The target is a VOC family protein from Paracoccus, and the sequence used here may be a single domain of it. The site is a largely helical surface with flanking loops, and the binder is a 66-residue minibinder.

Target sequence: MKVEKPDPSSELIDHIHLRTANFDLSCPFYIAIFDAMGRGSALHKGRDWLEIGAFYLEQAEPTLRPSSIHLCFRARSRDEVEAFHREGLKAGGRDNGLPGLRDYHPGYYAAFLLDPDGNNIEAKFDERTDQDDL

Starting design: GRDVNFKDYDVYLAKSIYSGREYVLYIKKIGEDEYDVYYKDIDEDEPDDVKFHYVPESFTILKKIR

The predicted pose of the binder on its target:
Amino acid sequence: MKVEKPDPSSELIDHIHLRTANFDLSCPFYIAIFDAMGRGSALHKGRDWLEIGAFYLEQAEPTLRPSSIHLCFRARSRDEVEAFHREGLKAGGRDNGLPGLRDYHPGYYAAFLLDPDGNNIEAKFDERTDQDDL
Amino acid sequence: GRDVNFKDYDVYLAKSIYSGREYVLYIKKIGEDEYDVYYKDIDEDEPDDVKFHYVPESFTILKKIR
């Protein structure tokens, strides 16, 4: 089977950098959700910053507004979506949508949390990725 | 916040290993191995409305206040 060439648009975003009002509280939330999705070993962190792949989180300067965004992370299974939601709720998150199918497209399985700054954080498993040759 | 009465909470002084800032932690057991944990930066008037179900490892408990 031939390896599909990357979609050029999938390479457009190089990185995401969020500023948080309180890193002391936001860092544990992001650690919890990335651990829940099996990516905890890829985390790097310091006293006021955290990074994993193309995602960066940093303590905002007192005079700057924290970031306000919707961000979706790729999950590899329904179990990862459910663990994201369960563990994020324990670590400073607030429910913004229970794990379940959405009507956006067939196989859209997702959950939503508000992070400590009120950002809408989503974990999505695209069940269409289990169907070769579509 | 206004919706939470901290009268029934245990109260601790703690320090963040990240910022080094001191917090007042309000902790109440809500189930087996599960707690409500709220944080007030010692320099702020009001607790943050963020709730944890445990004390993250990044906080070091210094002493019990109440």
């Amino acid at each position: 089977m031939k390896v599909e060439k990357p979609d050029p648009s999938s390479e457009l975003i190089d990185h995401i950098h969020l500023r948080t009002a309180n890193f002391d509280l936001s860092c544990p939330f992001y650690i919890a959700i990335f651990d829940a999705m099996g990516r905890g070993s890829a985390l790097h962190k310091g006293r006021d910053w955290l990074e994993i792949g193309a995602f960066y989180l940093e303590q905002a300067e007192p005079t700057l507004r924290p970031s306000s965004i919707h961000l979706c992370f790729r999950a590899r299974s329904r179990d990862e979506v459910e663990a994201f939601h369960r563990e994020g709720l324990k670590a400073g998150g607030r429910d913004n949508g229970l794990p379940g199918l959405r009507d956006y497209h067939p196989g859209y399985y997702a959950a939503f949390l508000l992070d400590p700054d009120g950002n809408n954080i989503e974990a999505k498993f695209d069940e269409r990725t289990d169907q070769d040759d579509l | 916040g206004r919706d939470v009465n901290f009268k029934d909470y245990d109260v601790y002084l703690a320090k963040s290993i990240y910022s080094g800032r001191e917090y007042v932690l309000y902790i109440k057991k809500i189930g087996e191995d599960e707690y409500d944990v709220y944080y007030k930066d010692i320099d702020e008037d009001e607790p943050d409305d963020v709730k944890f179900h445990y004390v993250p490892e990044s906080f070091t408990i210094l002493k019990k206040i109440r």

In the starting model, binder Ser16, Ser19 and Tyr23 hydrogen-bond to target Asp24, several binder side chains gather around target Leu25 and Pro28, and a binder loop runs along target Lys90 to Gly92. All structures and outcomes here are predictions, with no laboratory measurement behind them. Each round makes one substitution in the incumbent, the best design so far.

Round 1 makes K51L in that binder loop, where Lys51 shares a backbone-to-backbone hydrogen bond with target Gly92. The variant outperforms the starting design in silico and becomes the incumbent. Leu51 keeps the same bond and adds nothing, so the contacts do not explain the gain.

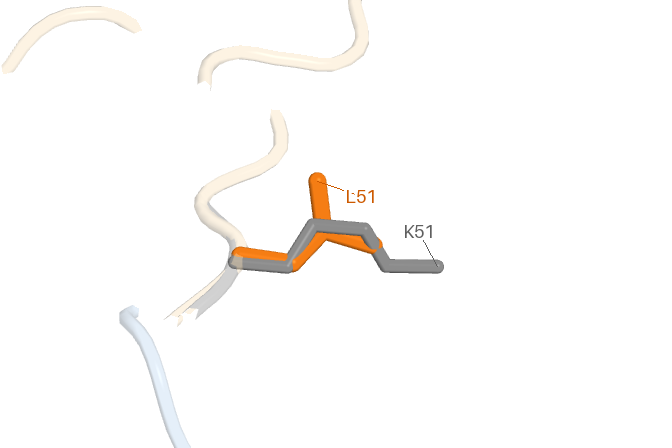
Close-up of K51L, with the old side chain gray and the new one orange; target residues, blue in close-ups, are too distant to be drawn here. These views use one predicted model apiece and draw its polar contacts as dashes; the text counts only contacts that most of the models share.

Round 2 adds a hydroxyl next door with F52Y. Binder Phe52 rests against target Leu25, Pro28, Ala91 and Gly92. In silico, the variant underperforms badly. The binder shifts, leaving Tyr52 against target Leu25 and Pro116 and rearranging contacts as far away as binder Tyr18. The hydroxyl may be hard to accommodate in this nonpolar patch.

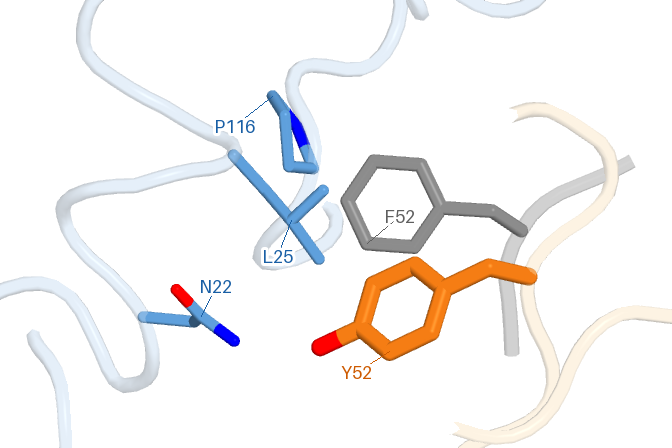
F52Y with target Asn22, Leu25 and Pro116, the old binder laid onto the new pose.

Round 3 tries L51F, at the loop residue that meets target Gly92 through its backbone. It underperforms the incumbent by a wide margin. The backbone bond survives, and binder Arg21 and Asp49 gain salt bridges to target Asp24 and Arg94, respectively, but binder Val50 loses touch with target Leu25. That lost packing may outweigh the new polar contacts.

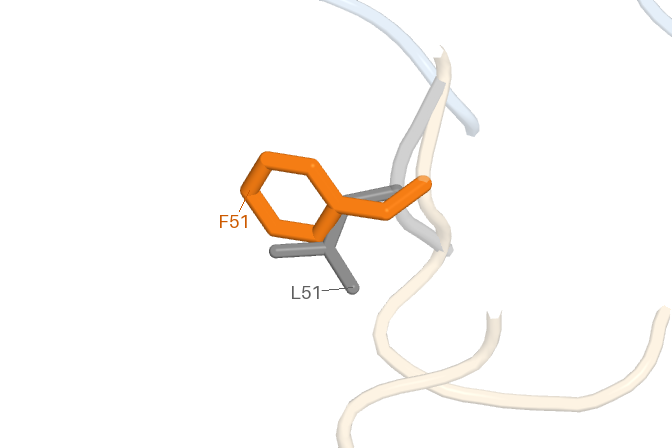
L51F, with no target residue near enough to be drawn.

In round 4, V50I enlarges a binder loop residue that touches target Leu25, Gly92 and Pro116. The computed result is about level, and Val50 stays. Isoleucine meets the same partners, which suggests that the extra carbon fits but has little to add.

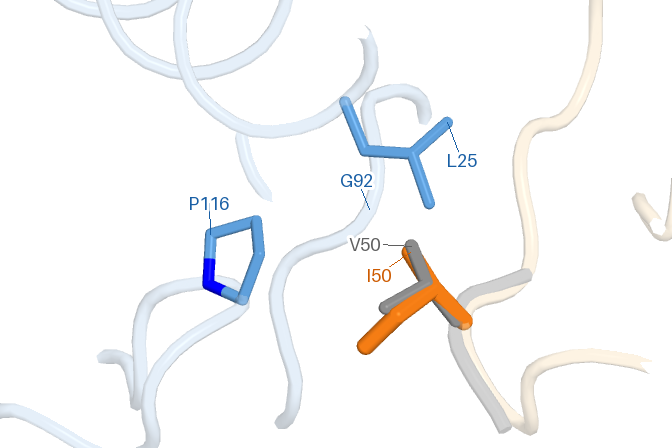
V50I with target Leu25, Gly92 and Pro116.

Round 5 moves to the binder's fourth strand with F59E, replacing a ring that lies against target Asp24 and Leu25. The variant underperforms heavily in silico, and the binder can no longer be placed reliably. Glutamate probably both uncovers the leucine and brings a like charge close to the aspartate.

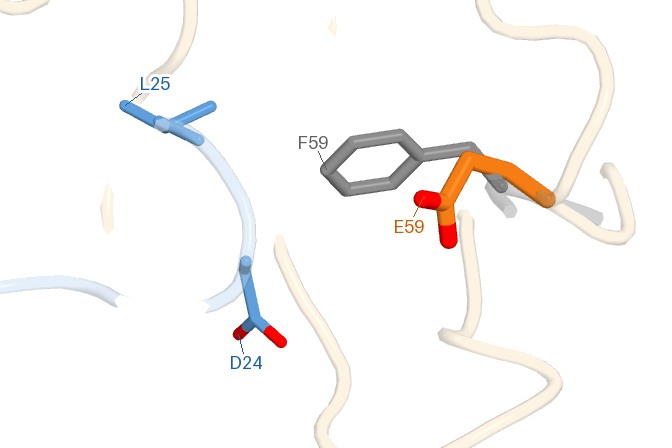
F59E laid onto the earlier design's pose, with target Asp24 and Leu25.

Round 6 exchanges the same ring for a flexible, nonpolar chain with F59M. This underperforms by a large margin too. Met59 only grazes target Asp24, so hydrophobicity alone seems insufficient without the ring's broad face.

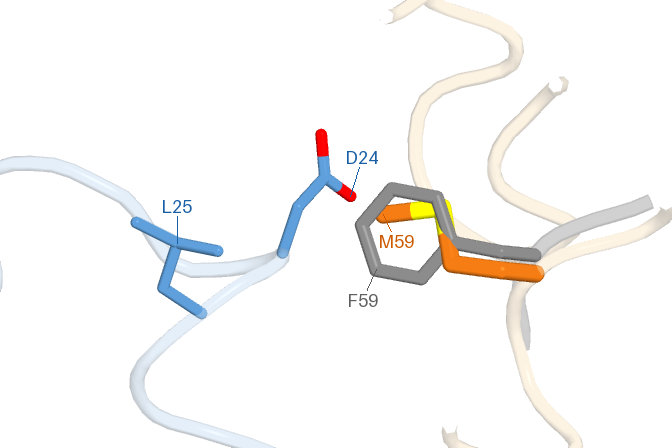
F59M with target Asp24 and Leu25.

Round 7, F59D, puts a short acid in place of that ring beside target Asp24 and Leu25. It falls far below the incumbent, with no trustworthy model of the complex. As with glutamate, lost packing and charge repulsion are plausible causes.

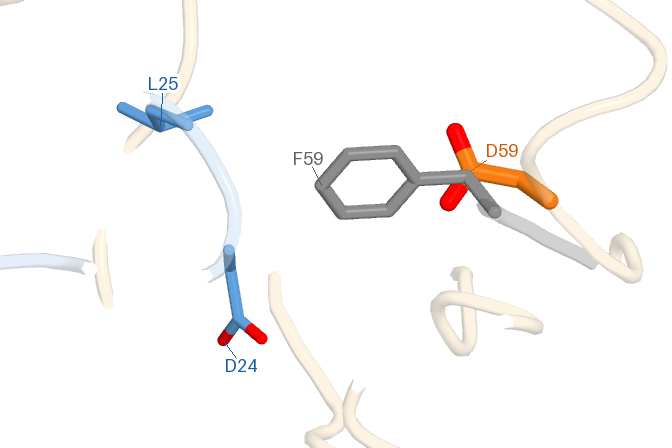
F59D laid onto the earlier design's pose, with target Asp24 and Leu25.

Round 8 makes F52L, trading the binder ring that spans target Leu25, Pro28, Ala91 and Gly92 for a branched chain. The design underperforms severely in silico, and its placement is uncertain. Leucine may be too small, or the wrong shape, to bridge the patch.

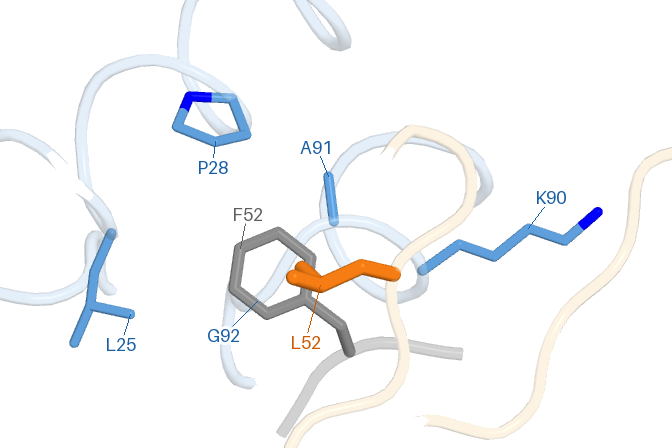
F52L with target Leu25, Pro28, Lys90, Ala91 and Gly92.

Round 9 offers the same patch an amide through F52Q. The predicted loss is large, and no dependable binding mode emerges. A polar, flexible chain is probably a poor substitute for a ring on this nonpolar surface.

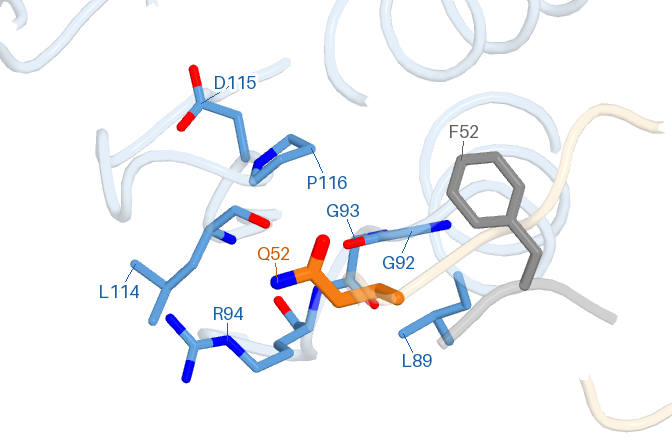
F52Q laid onto the earlier design's pose, with target residues including Leu89, Gly92, Arg94 and Pro116.

Round 10 tests S58P in a binder loop, where Ser58 only brushes target Asp24 and Pro28. The variant greatly underperforms, and the model cannot settle on a placement. Proline restricts the backbone and removes its amide hydrogen, which could disturb the neighboring binder Phe59.

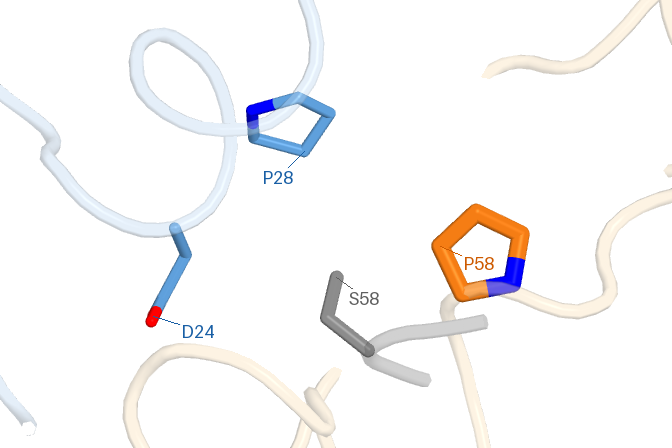
S58P laid onto the earlier design's pose, with target Asp24 and Pro28.

In round 11, F52H swaps the phenyl ring on target Leu25, Pro28, Ala91 and Gly92 for an imidazole. It underperforms sharply in silico, leaving the binder's position unresolved. Histidine is smaller and more polar, so aromatic character alone appears not to suffice.

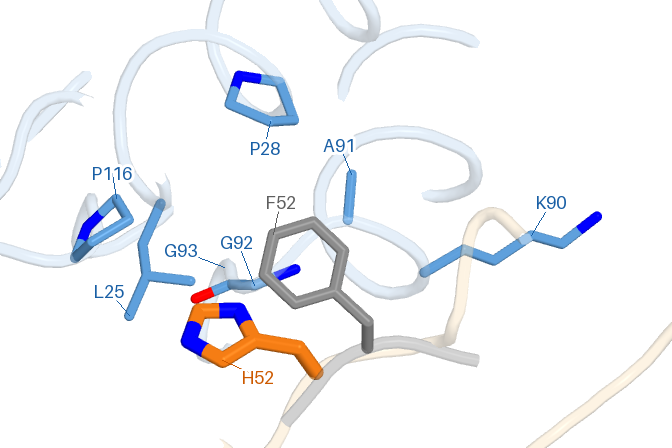
F52H laid onto the earlier design's pose, with target residues including Leu25, Pro28, Ala91 and Gly92.

Round 12 makes H53Y. Binder loop residue His53 leans on target Lys90, and their backbones share a hydrogen bond. The variant does far worse than the incumbent. With no reliable complex to inspect, one can only suggest that the larger ring upsets this backbone pairing.

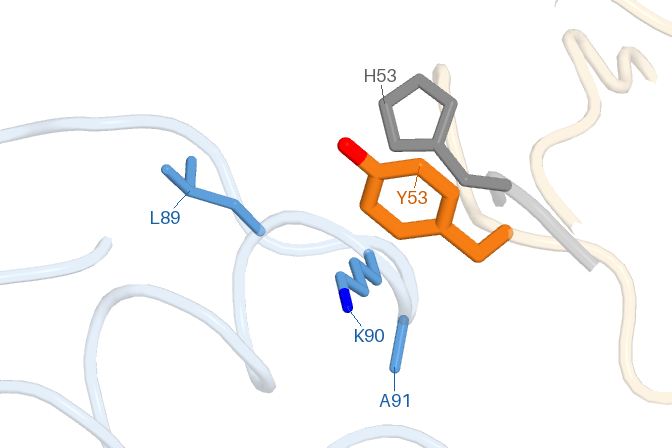
H53Y laid onto the earlier design's pose, with target Leu89, Lys90 and Ala91.

Round 13 removes a hydroxyl with Y39F on the binder's third strand, where Tyr39 contacts target Leu25. This design outperforms the incumbent in silico, so Y39F is carried forward alongside K51L. Phe39 still meets Leu25, and binder Asp49 gains a salt bridge to target Arg94. A fully nonpolar ring may suit the leucine better. The bridge could help too, though round 3 shows that it guarantees nothing.

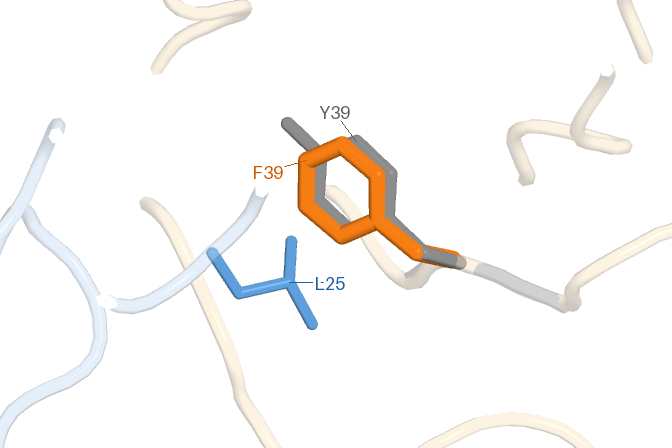
Y39F with target Leu25.

Round 14, H53A, trims the binder side chain that lies on target Lys90 to a methyl group. The variant underperforms the new incumbent by far and has no well-defined placement. Since both alanine and tyrosine fare poorly, histidine's particular size and polarity may be what supports the backbone bond.

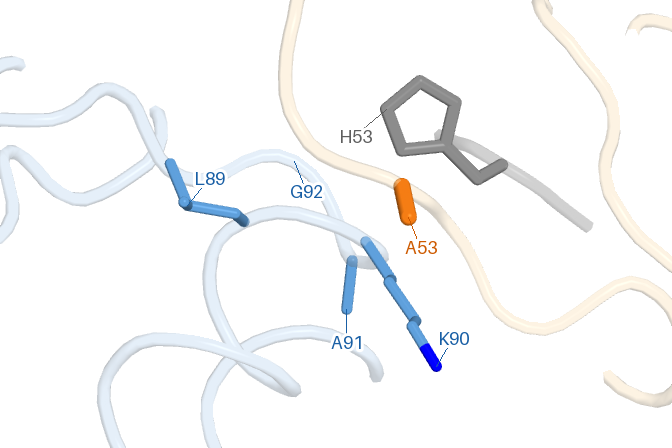
H53A laid onto the earlier design's pose, with target Leu89, Lys90, Ala91 and Gly92.

Round 15 repeats F52Y in the K51L+Y39F background, where binder Phe52 touches target Pro28, Ala91 and Gly92. Again it underperforms steeply in silico. Tyr52 contacts target Leu25, Ala91 and Gly92 and hydrogen-bonds to the Leu25 backbone. Both tyrosine variants give up this position's contact with target Pro28, a loss the new bond may not repay.

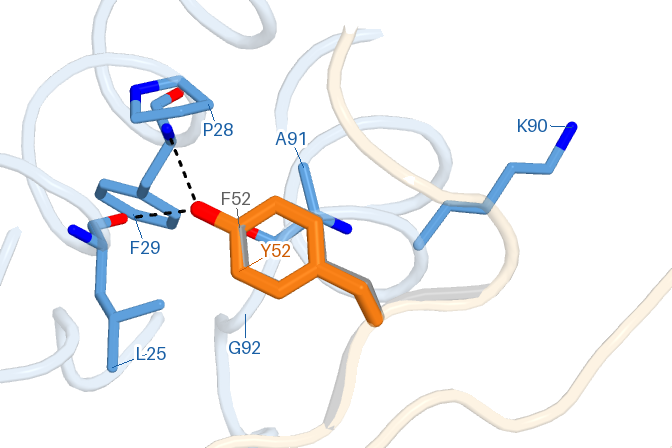
F52Y with target Leu25, Pro28, Phe29, Lys90, Ala91 and Gly92.

Round 16 brings Y23Q to the binder's second strand. Tyr23 hydrogen-bonds to target Asn22 and Asp24 and also rests against the aspartate. The result is a large computed setback. Gln23 keeps only the bond to Asp24, the binder shifts, and its Tyr18 and Ser19 lose some contacts. The rigid ring probably helps hold this polar network in register.

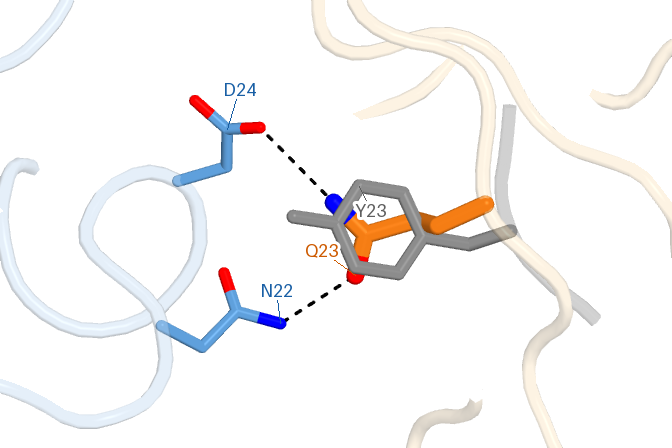
Y23Q with target Asn22 and Asp24, the old binder laid onto the new pose.

Round 17 makes R21K on the same strand, where binder Arg21 has only glancing contact with target Asp24. The variant roughly ties in silico, and Arg21 is retained. Lysine keeps both the charge and the marginal contact, which likely explains the indifference.

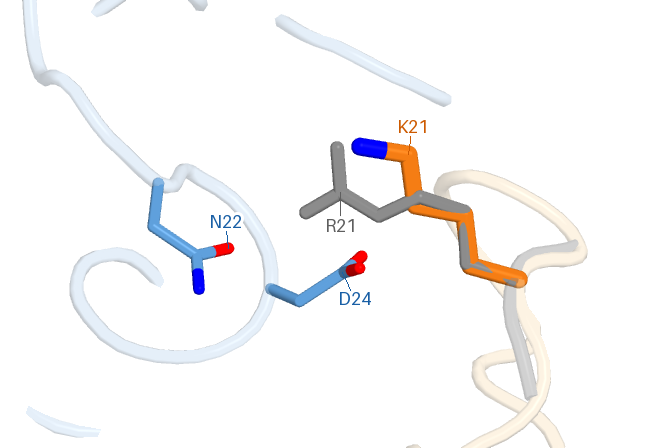
R21K with target Asn22 and Asp24.

The best design overall is K51L+Y39F, which far outperforms the starting design in silico and has a confidently predicted interface.

Final design: GRDVNFKDYDVYLAKSIYSGREYVLYIKKIGEDEYDVYFKDIDEDEPDDVLFHYVPESFTILKKIR

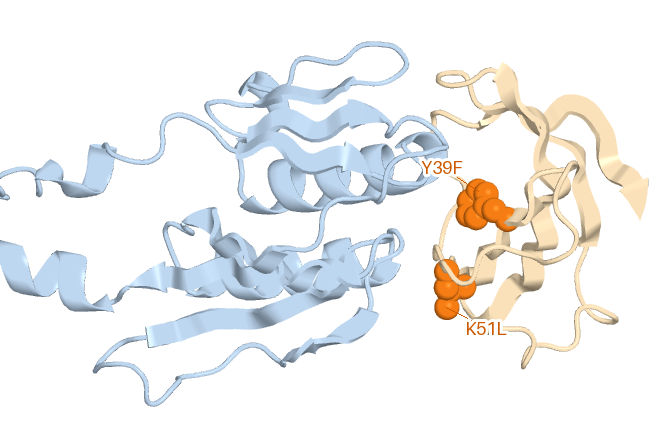
The whole final complex, with the target pale blue, the binder pale orange and the side chains changed by K51L+Y39F as orange spheres.

For this target, the predictions favor phenylalanine at binder positions 39, 52 and 59, covering the nonpolar surface around target Leu25, Pro28 and Ala91, with valine or isoleucine at binder position 50. They favor a loop that pairs its backbone with target Gly92 and Lys90, carrying leucine at binder position 51 and histidine at 53. Around target Asn22 and Asp24, they favor binder Tyr23, accompanied in the model by the untested Ser16, Tyr18 and Ser19.

They disfavor acids or methionine at binder position 59, smaller or more polar side chains at 52, phenylalanine at 51, alanine or tyrosine at 53, proline at 58 and glutamine at 23. They also argue against giving up existing packing for an extra hydrogen bond or salt bridge.